# Nanobody substitutions against UvrY

UvrY is the response regulator of a bacterial two-component system. Our site on it is largely helical, with adjoining loops, and mixes hydrophobic side chains with a few polar and charged ones.

Here is the target: MIKLMIVDDHHLLRTGLRNIIEAAGGIEIVAEAATGEEAIRLNRDKQPDVILMDISLPGLSGFETSERIMTARSEVRIIALTAHNRPPYTTRMLSLGVAGYLTKACDAAELVEAIRKVHNGDRHFGSEITQQLVVSLLPGAEQSPFERLTPRELEVAMMMSAGHKPVAIGQRLNVSIKTVSSHKYNVYEKLGVDSEVGVLREAIRYGLVEAEMD

And here is our starting nanobody: QVQLQESGGGLVQAGGSLRLSCAASGHTIDNYTVGWFRQAPGKEREFVGAIIGFIDVTSYADSVKDRFTISRDNAKNTVYLEMNNLKPEDTAVYYCAANRLYYGLSSDASYYDYWGQGTQVTVSS

The predicted pose of the binder on its target:
Amino acid sequence: MIKLMIVDDHHLLRTGLRNIIEAAGGIEIVAEAATGEEAIRLNRDKQPDVILMDISLPGLSGFETSERIMTARSEVRIIALTAHNRPPYTTRMLSLGVAGYLTKACDAAELVEAIRKVHNGDRHFGSEITQQLVVSLLPGAEQSPFERLTPRELEVAMMMSAGHKPVAIGQRLNVSIKTVSSHKYNVYEKLGVDSEVGVLREAIRYGLVEAEMD
Amino acid sequence: QVQLQESGGGLVQAGGSLRLSCAASGHTIDNYTVGWFRQAPGKEREFVGAIIGFIDVTSYADSVKDRFTISRDNAKNTVYLEMNNLKPEDTAVYYCAANRLYYGLSSDASYYDYWGQGTQVTVSS
Repeated sequence: MIKLMIVDDHHLLRTGLRNIIEAAGGIEIVAEAATGEEAIRLNRDKQPDVILMDISLPGLSGFETSERIMTARSEVRIIALTAHNRPPYTTRMLSLGVAGYLTKACDAAELVEAIRKVHNGDRHFGSEITQQLVVSLLPGAEQSPFERLTPRELEVAMMMSAGHKPVAIGQRLNVSIKTVSSHKYNVYEKLGVDSEVGVLREAIRYGLVEAEMD
Repeated sequence: QVQLQESGGGLVQAGGSLRLSCAASGHTIDNYTVGWFRQAPGKEREFVGAIIGFIDVTSYADSVKDRFTISRDNAKNTVYLEMNNLKPEDTAVYYCAANRLYYGLSSDASYYDYWGQGTQVTVSS
């Protein structure tokens, strides 16, 4: 019986994942967390074998959450399950040594297969992720300037592209508005832009945000 | 920090095969992209291909695609470059290099922080 924790702040997705996993058998969901902080506590208290980890969490990011969990319990196996299929998200999660990486578009059979493979000590990476990694390594491939952002700068950039104001960013990251401004300055410089609209445009250009239809 | 040592270079006739090794020490290559580069006399260093350390995702320059294969052996912490159907224009010093995966992916030599000393490959006609 594989002990699984699901970490995602979207309730409807967690309900769908639960239904898929319970129908498959051999996997017990021992915890569900909606935040990174909650996941760290439940990892300690419930001792899951495998964790499905969303990167896009409120508060503590999925990157930092995963790092803390793996430092505390090196035997735990993390599968990233997320909408993000591009660097820097892919490469940074891989650099933590996650055992798997799937997009939220993966089918139920692939999800269950990944959980079982990872529990057995193997690794599982979705084909969309591996195809994107190949493209990023081709000669002449355009490098994303988002890859030069620190974790804090990346969080600020993505919150700016989503329309969050500096106060909200500071509250989410637990830093002063002065610190948010410093990160914004660095984001503008590293992306070569001078506005929030510019940040959003670059995020769309490099596939970190989907452009709205029409 | 990771240290890299190439081996397996030498003289080979056109059409022949050769296998290069890149032995890594200090750290496992799991957290790195390992790239192969080459530099012919009088030319700039050029990308040959790369592998992402703990998975078998590879990419190749067009000039070597379908002739060269990159693989790894985790137990030996080693990356291989298998070169088949060699041509005189493949003559160069071959380098392996590593880039921390955290900092992204690139085929540009300037993104690689760790380099081996190189091994000479000479392809005679």

Numbering runs sequentially along each chain, not by an antibody scheme. Every structure and binding effect here comes from computation, not from experiment.

The nanobody initially meets the site mainly through CDR2 and CDR3. We compare each mutant with the template, the best design up to that point, and every substitution is in the nanobody.

## p.Tyr102Trp

We begin in CDR3 with p.Tyr102Trp, and predicted binding is much weaker. Tyr102 lies against the target's Arg92, whereas the tryptophan mutant has no reliable pose. The larger ring may fit poorly, or the hydroxyl may be missed.

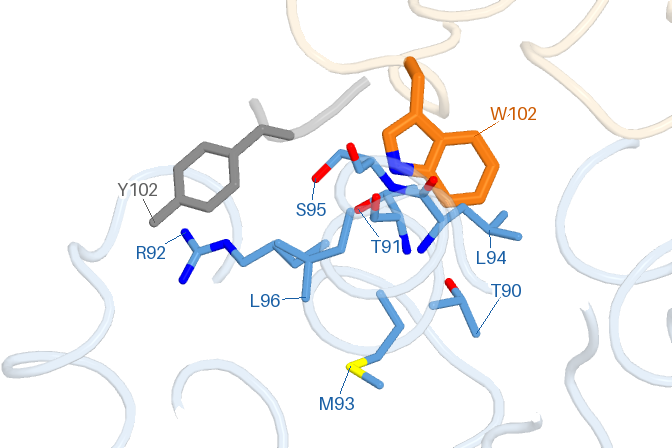
The p.Tyr102Trp substitution is laid onto the template's pose near Arg92, with the old side chain gray, the new one orange and target residues blue. The close-ups each come from a single predicted structure, whose polar contacts are dashed; the text counts only contacts that most of the models share.

## p.Asp30Glu

With p.Asp30Glu, in CDR1, predicted binding is about the same. Aspartate makes no steady contact, while the longer glutamate forms a salt bridge with the target's Arg123. Meanwhile, the nanobody's Ala50 loses contact with target Leu137, perhaps offsetting any gain. We keep aspartate.

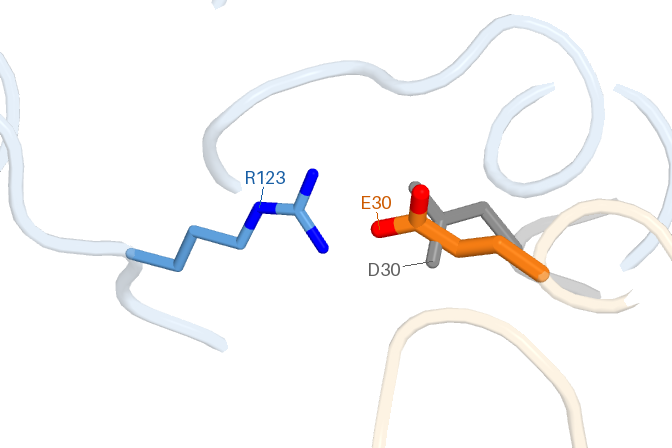
Here p.Asp30Glu appears with the target's Arg123.

## p.Tyr102Phe

The p.Tyr102Phe mutant is expected to be a much weaker binder. Only the hydroxyl is removed, yet the pose that puts this ring against the target's Arg92 becomes uncertain. Extra bulk therefore cannot account for both aromatic results.

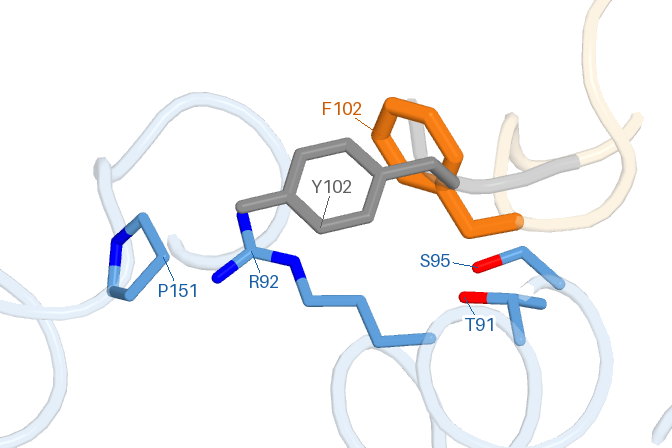
We see p.Tyr102Phe on the template's pose, near target Thr91, Arg92 and Ser95.

## p.Leu105Ser

Next comes p.Leu105Ser, in CDR3, for which predicted binding is weaker. Leucine nestles among the target's Thr91, Leu133, Ser136 and Leu137, and its backbone hydrogen-bonds to Gln143. Serine gives no dependable pose, plausibly because it is too small and polar to fill that space.

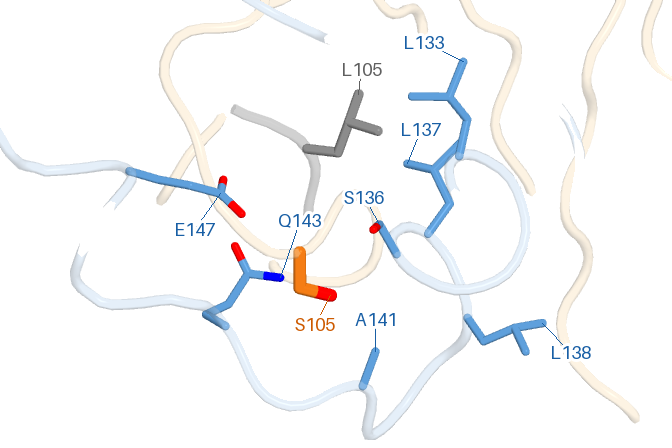
This view overlays p.Leu105Ser on the template's pose, beside target Leu133, Ser136, Leu137 and Gln143.

## p.Tyr102Glu

For p.Tyr102Glu, predicted binding hardly changes. In place of tyrosine's contact with target Arg92, glutamate only grazes Thr91, Arg92 and Ser95. So a ring is not required. An oxygen-bearing tip, which tryptophan and phenylalanine lack, may suit this polar patch, although the contacts don't establish that. Tyrosine stays.

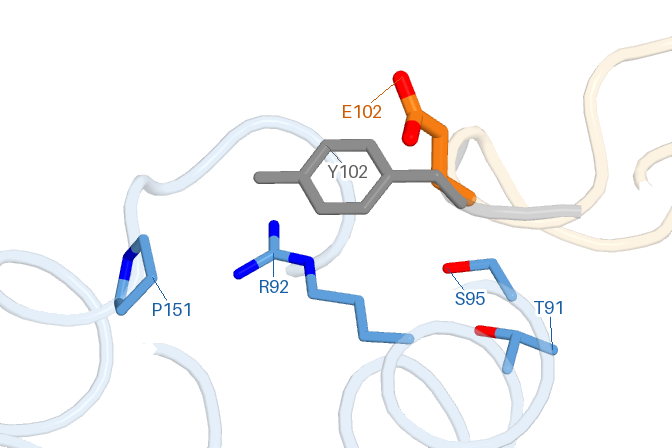
The target's Thr91, Arg92 and Ser95 are drawn around p.Tyr102Glu.

## p.Asp30Tyr

Introducing p.Asp30Tyr makes predicted binding much weaker. Aspartate has no steady contact to lose, and tyrosine leaves the pose unresolved, so contacts offer no explanation. Since glutamate is tolerated, negative charge near the target's Arg123 may matter, or the ring may be too bulky.

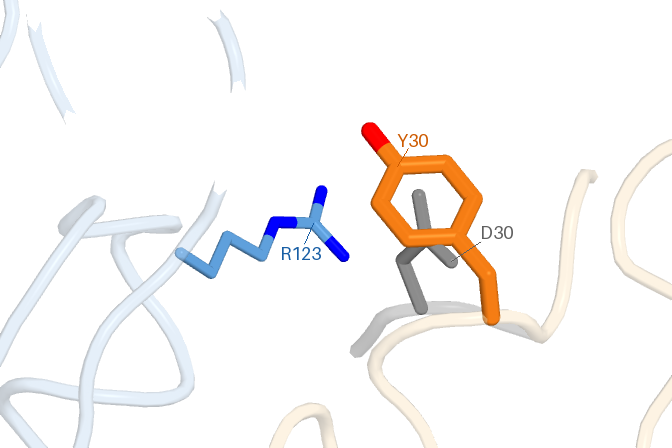
Placed on the template's pose, p.Asp30Tyr is shown with target Arg123.

## p.Phe54Tyr and p.Leu105Tyr

Together, p.Phe54Tyr and p.Leu105Tyr are expected to give a much weaker binder. In the template, CDR2's Phe54 rests against target Leu94, Arg123 and Phe125, with a backbone hydrogen bond to Arg123, while Leu105 sits against Leu133 and Leu137. The double mutant cannot be placed reliably. Tyrosine might crowd leucine's space, but this pair alone cannot tell us which substitution is responsible.

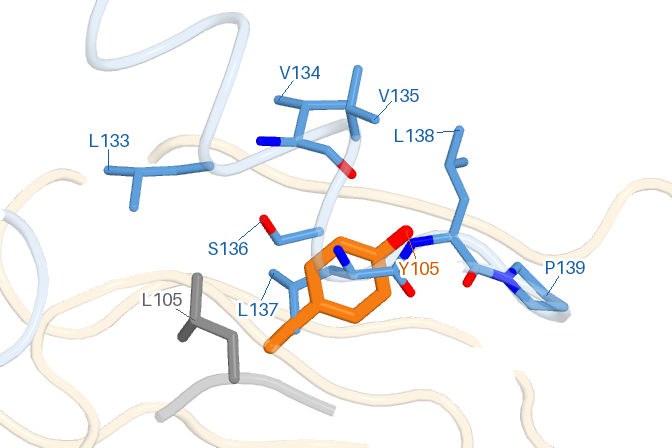
Of the pair, p.Leu105Tyr is shown on the template's pose, near target Leu133, Ser136 and Leu137.

## p.Leu105Pro

Predicted binding is much weaker with p.Leu105Pro. Leucine's contacts, including its backbone bond to target Gln143, give way to an uncertain pose. Proline has less reach, lacks an amide hydrogen and restricts the loop. Taken with serine, this suggests that leucine's size and shape suit this spot.

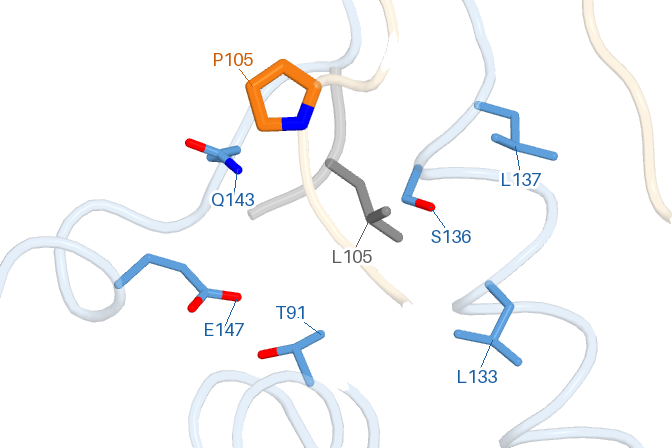
Here is p.Leu105Pro among the target's Thr91, Leu133, Ser136, Leu137 and Gln143.

## p.Thr33Val

The CDR1 mutant p.Thr33Val is expected to be a stronger binder, and it becomes the template. Both side chains merely brush the target's Leu137. Valine keeps threonine's shape but swaps a hydroxyl for a methyl, which probably suits a leucine neighbour. An unfavorable approach between nanobody Arg72 and target Arg123 also disappears in this model.

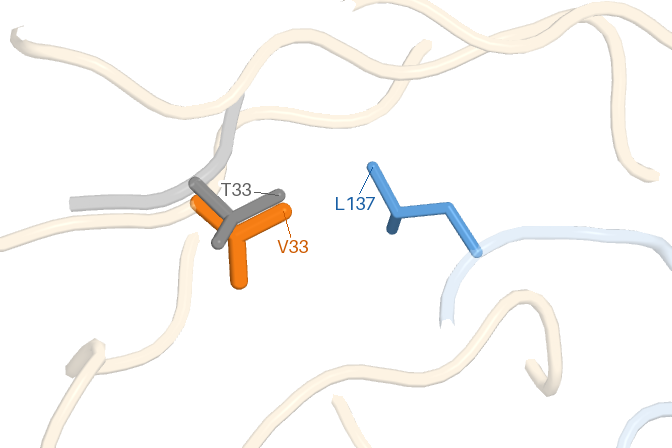
The p.Thr33Val substitution appears beside target Leu137.

## p.Ser59Gly

With p.Ser59Gly, in CDR2, predicted binding is stronger, so we carry glycine forward. Serine presses against the target's Leu137, whereas glycine only skims Leu137 and Leu138. The gain evidently doesn't come from tighter packing here. Removing a hydroxyl may let this hydrophobic stretch settle more comfortably against the nanobody.

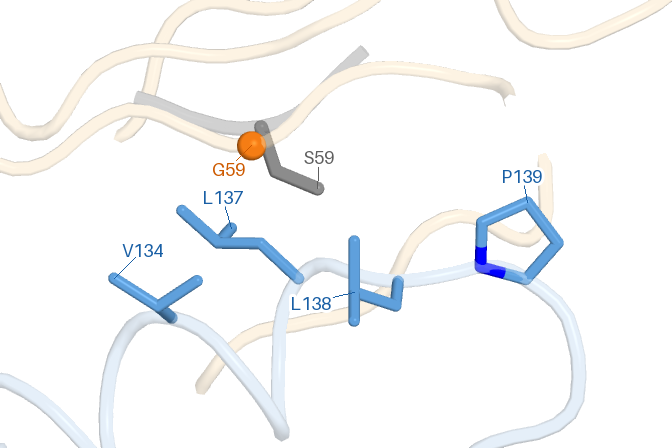
Target Val134, Leu137, Leu138 and Pro139 are drawn with p.Ser59Gly.

## p.Tyr111Phe

In CDR3, p.Tyr111Phe is expected to make a stronger binder, and it joins the template. Either ring lies against the target's Gln143, so the hydroxyl seems dispensable. The nanobody's Ser107 actually loses its hydrogen bond to the backbone of target Leu138, leaving the gain unexplained by contacts.

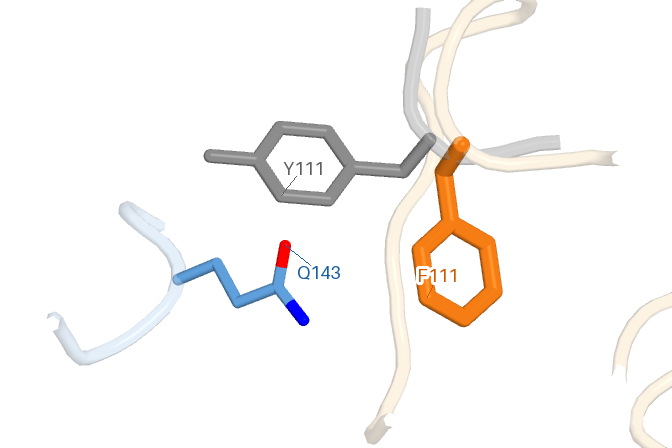
We see p.Tyr111Phe next to the target's Gln143.

## p.Val33Thr

Under p.Val33Thr, which restores the original residue, predicted binding is much weaker. Valine's light touch on target Leu137 is replaced by a pose we cannot trust. We keep valine, which is now favored over threonine in two backgrounds, consistent with a preference for nonpolar surface here.

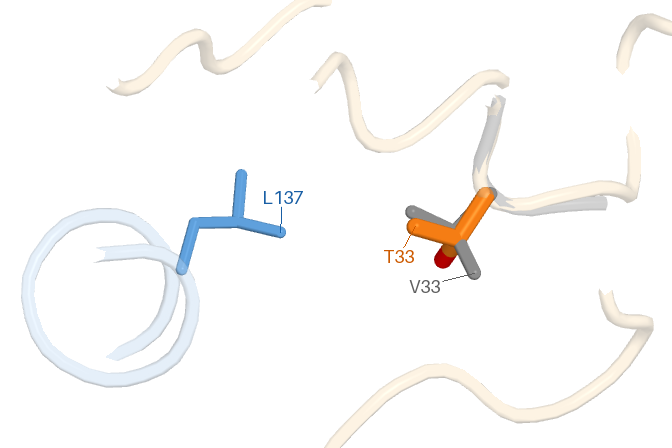
The template's pose is used to show p.Val33Thr near target Leu137.

## p.Leu101Arg

Putting p.Leu101Arg into CDR3 gives much weaker predicted binding. Leucine fits against the target's Thr91, Leu94 and Ser95, while arginine yields no convincing pose. A long, charged side chain is probably hard to bury there, especially with the target's own Arg92 nearby.

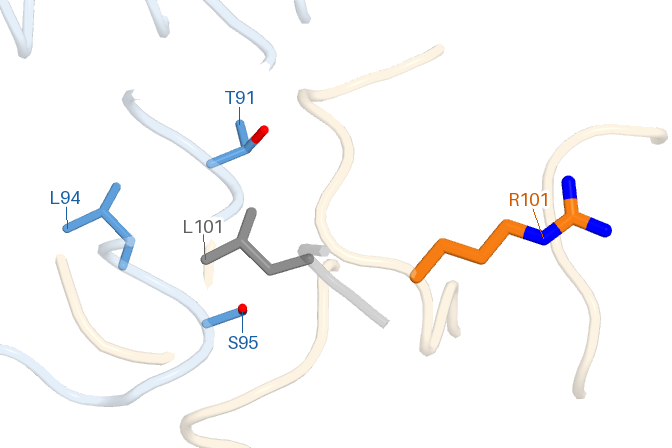
Laid onto the template's pose, p.Leu101Arg appears with target Thr91, Leu94 and Ser95.

## p.Phe54Tyr and p.Asp108Tyr

Combining p.Phe54Tyr with p.Asp108Tyr gives stronger predicted binding, and both enter the template. Tyr54 keeps phenylalanine's contacts with target Leu94, Gly97, Arg123 and Phe125, including the backbone bond to Arg123. It also reaches Val98 and hydrogen-bonds to the backbone of Gly97 and Val98, the sort of partners a hydroxyl needs.

In CDR3, Asp108 has no steady contact, and Tyr108 just brushes target Gly140 and Ala141. The nanobody's Ser107 loses contact with target Pro139. The new hydrogen bonds are an attractive explanation, but neither substitution is tested alone. Tyr54 can evidently be accommodated, which casts suspicion on Tyr105 in the earlier pair, though the background differs.

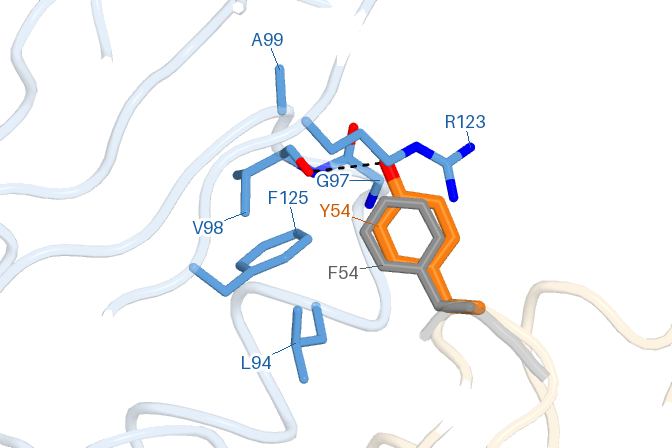
Here p.Phe54Tyr is shown among target Leu94, Gly97, Val98, Arg123 and Phe125.

## p.Ile55Leu and p.Tyr108Phe

The mutant carrying p.Ile55Leu and p.Tyr108Phe is expected to be a much weaker binder. In CDR2, Leu55 keeps isoleucine's contact with target Phe125 and adds Leu94. Phe108 settles against target Gly140, which tyrosine only grazes, while the nanobody's Val57 loses contact with target Thr130. These modest shifts don't explain so large a drop, and we cannot assign it to either substitution.

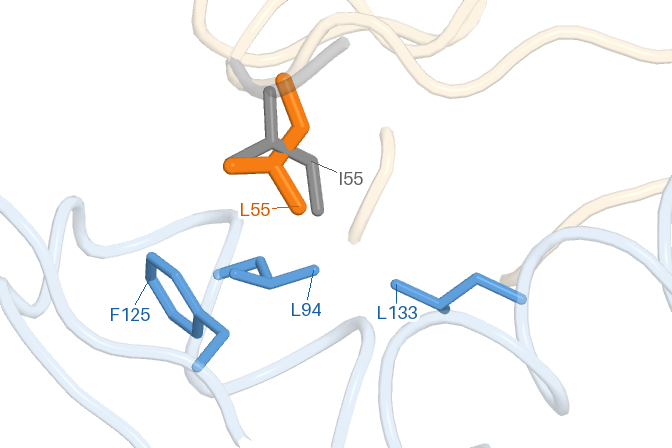
The target's Leu94, Phe125 and Leu133 are drawn with p.Ile55Leu.

## The resulting design

Our best design carries p.Thr33Val, p.Phe54Tyr, p.Ser59Gly, p.Asp108Tyr and p.Tyr111Phe. It is expected to be a much stronger binder than the starting nanobody, and its interface is modelled with confidence. That model again shows both the Ser107 bond to target Leu138 and Arg72 close to target Arg123, so neither earlier disappearance should be leaned on.

Its sequence is: QVQLQESGGGLVQAGGSLRLSCAASGHTIDNYVVGWFRQAPGKEREFVGAIIGYIDVTGYADSVKDRFTISRDNAKNTVYLEMNNLKPEDTAVYYCAANRLYYGLSSYASFYDYWGQGTQVTVSS

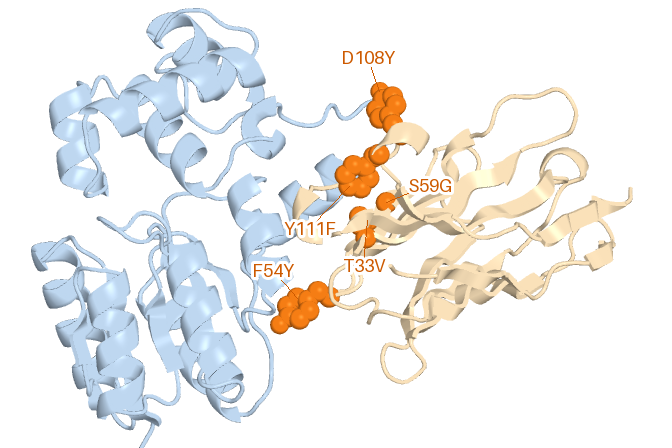
The whole final complex has the target in pale blue, the nanobody in pale orange and side chains that differ from the start as orange spheres.

## What this target wants

The predictions favor a hydrophobic core with selectively placed polar groups. In CDR3, that means Leu101 against the target's Thr91, Leu94 and Ser95, and Leu105 against Leu133 and Leu137. Position 102 takes tyrosine, or comparably glutamate, beside target Arg92, and position 111 takes phenylalanine against Gln143.

In CDR2, the favored design has Tyr54 packing on target Leu94 and Phe125 while bonding to the backbone of Gly97 and Val98, with Ile52, Ile55 and Val57 adding hydrophobic contact. Tyr54 is supported only in company with Tyr108. Near target Leu137, small residues without hydroxyls do best: valine at 33 and glycine at 59.

The predictions argue against arginine at 101, serine or proline at 105, phenylalanine or tryptophan at 102, and tyrosine at 30, where either acidic residue serves. They also disfavor Tyr105 paired with Tyr54, and Leu55 paired with Phe108.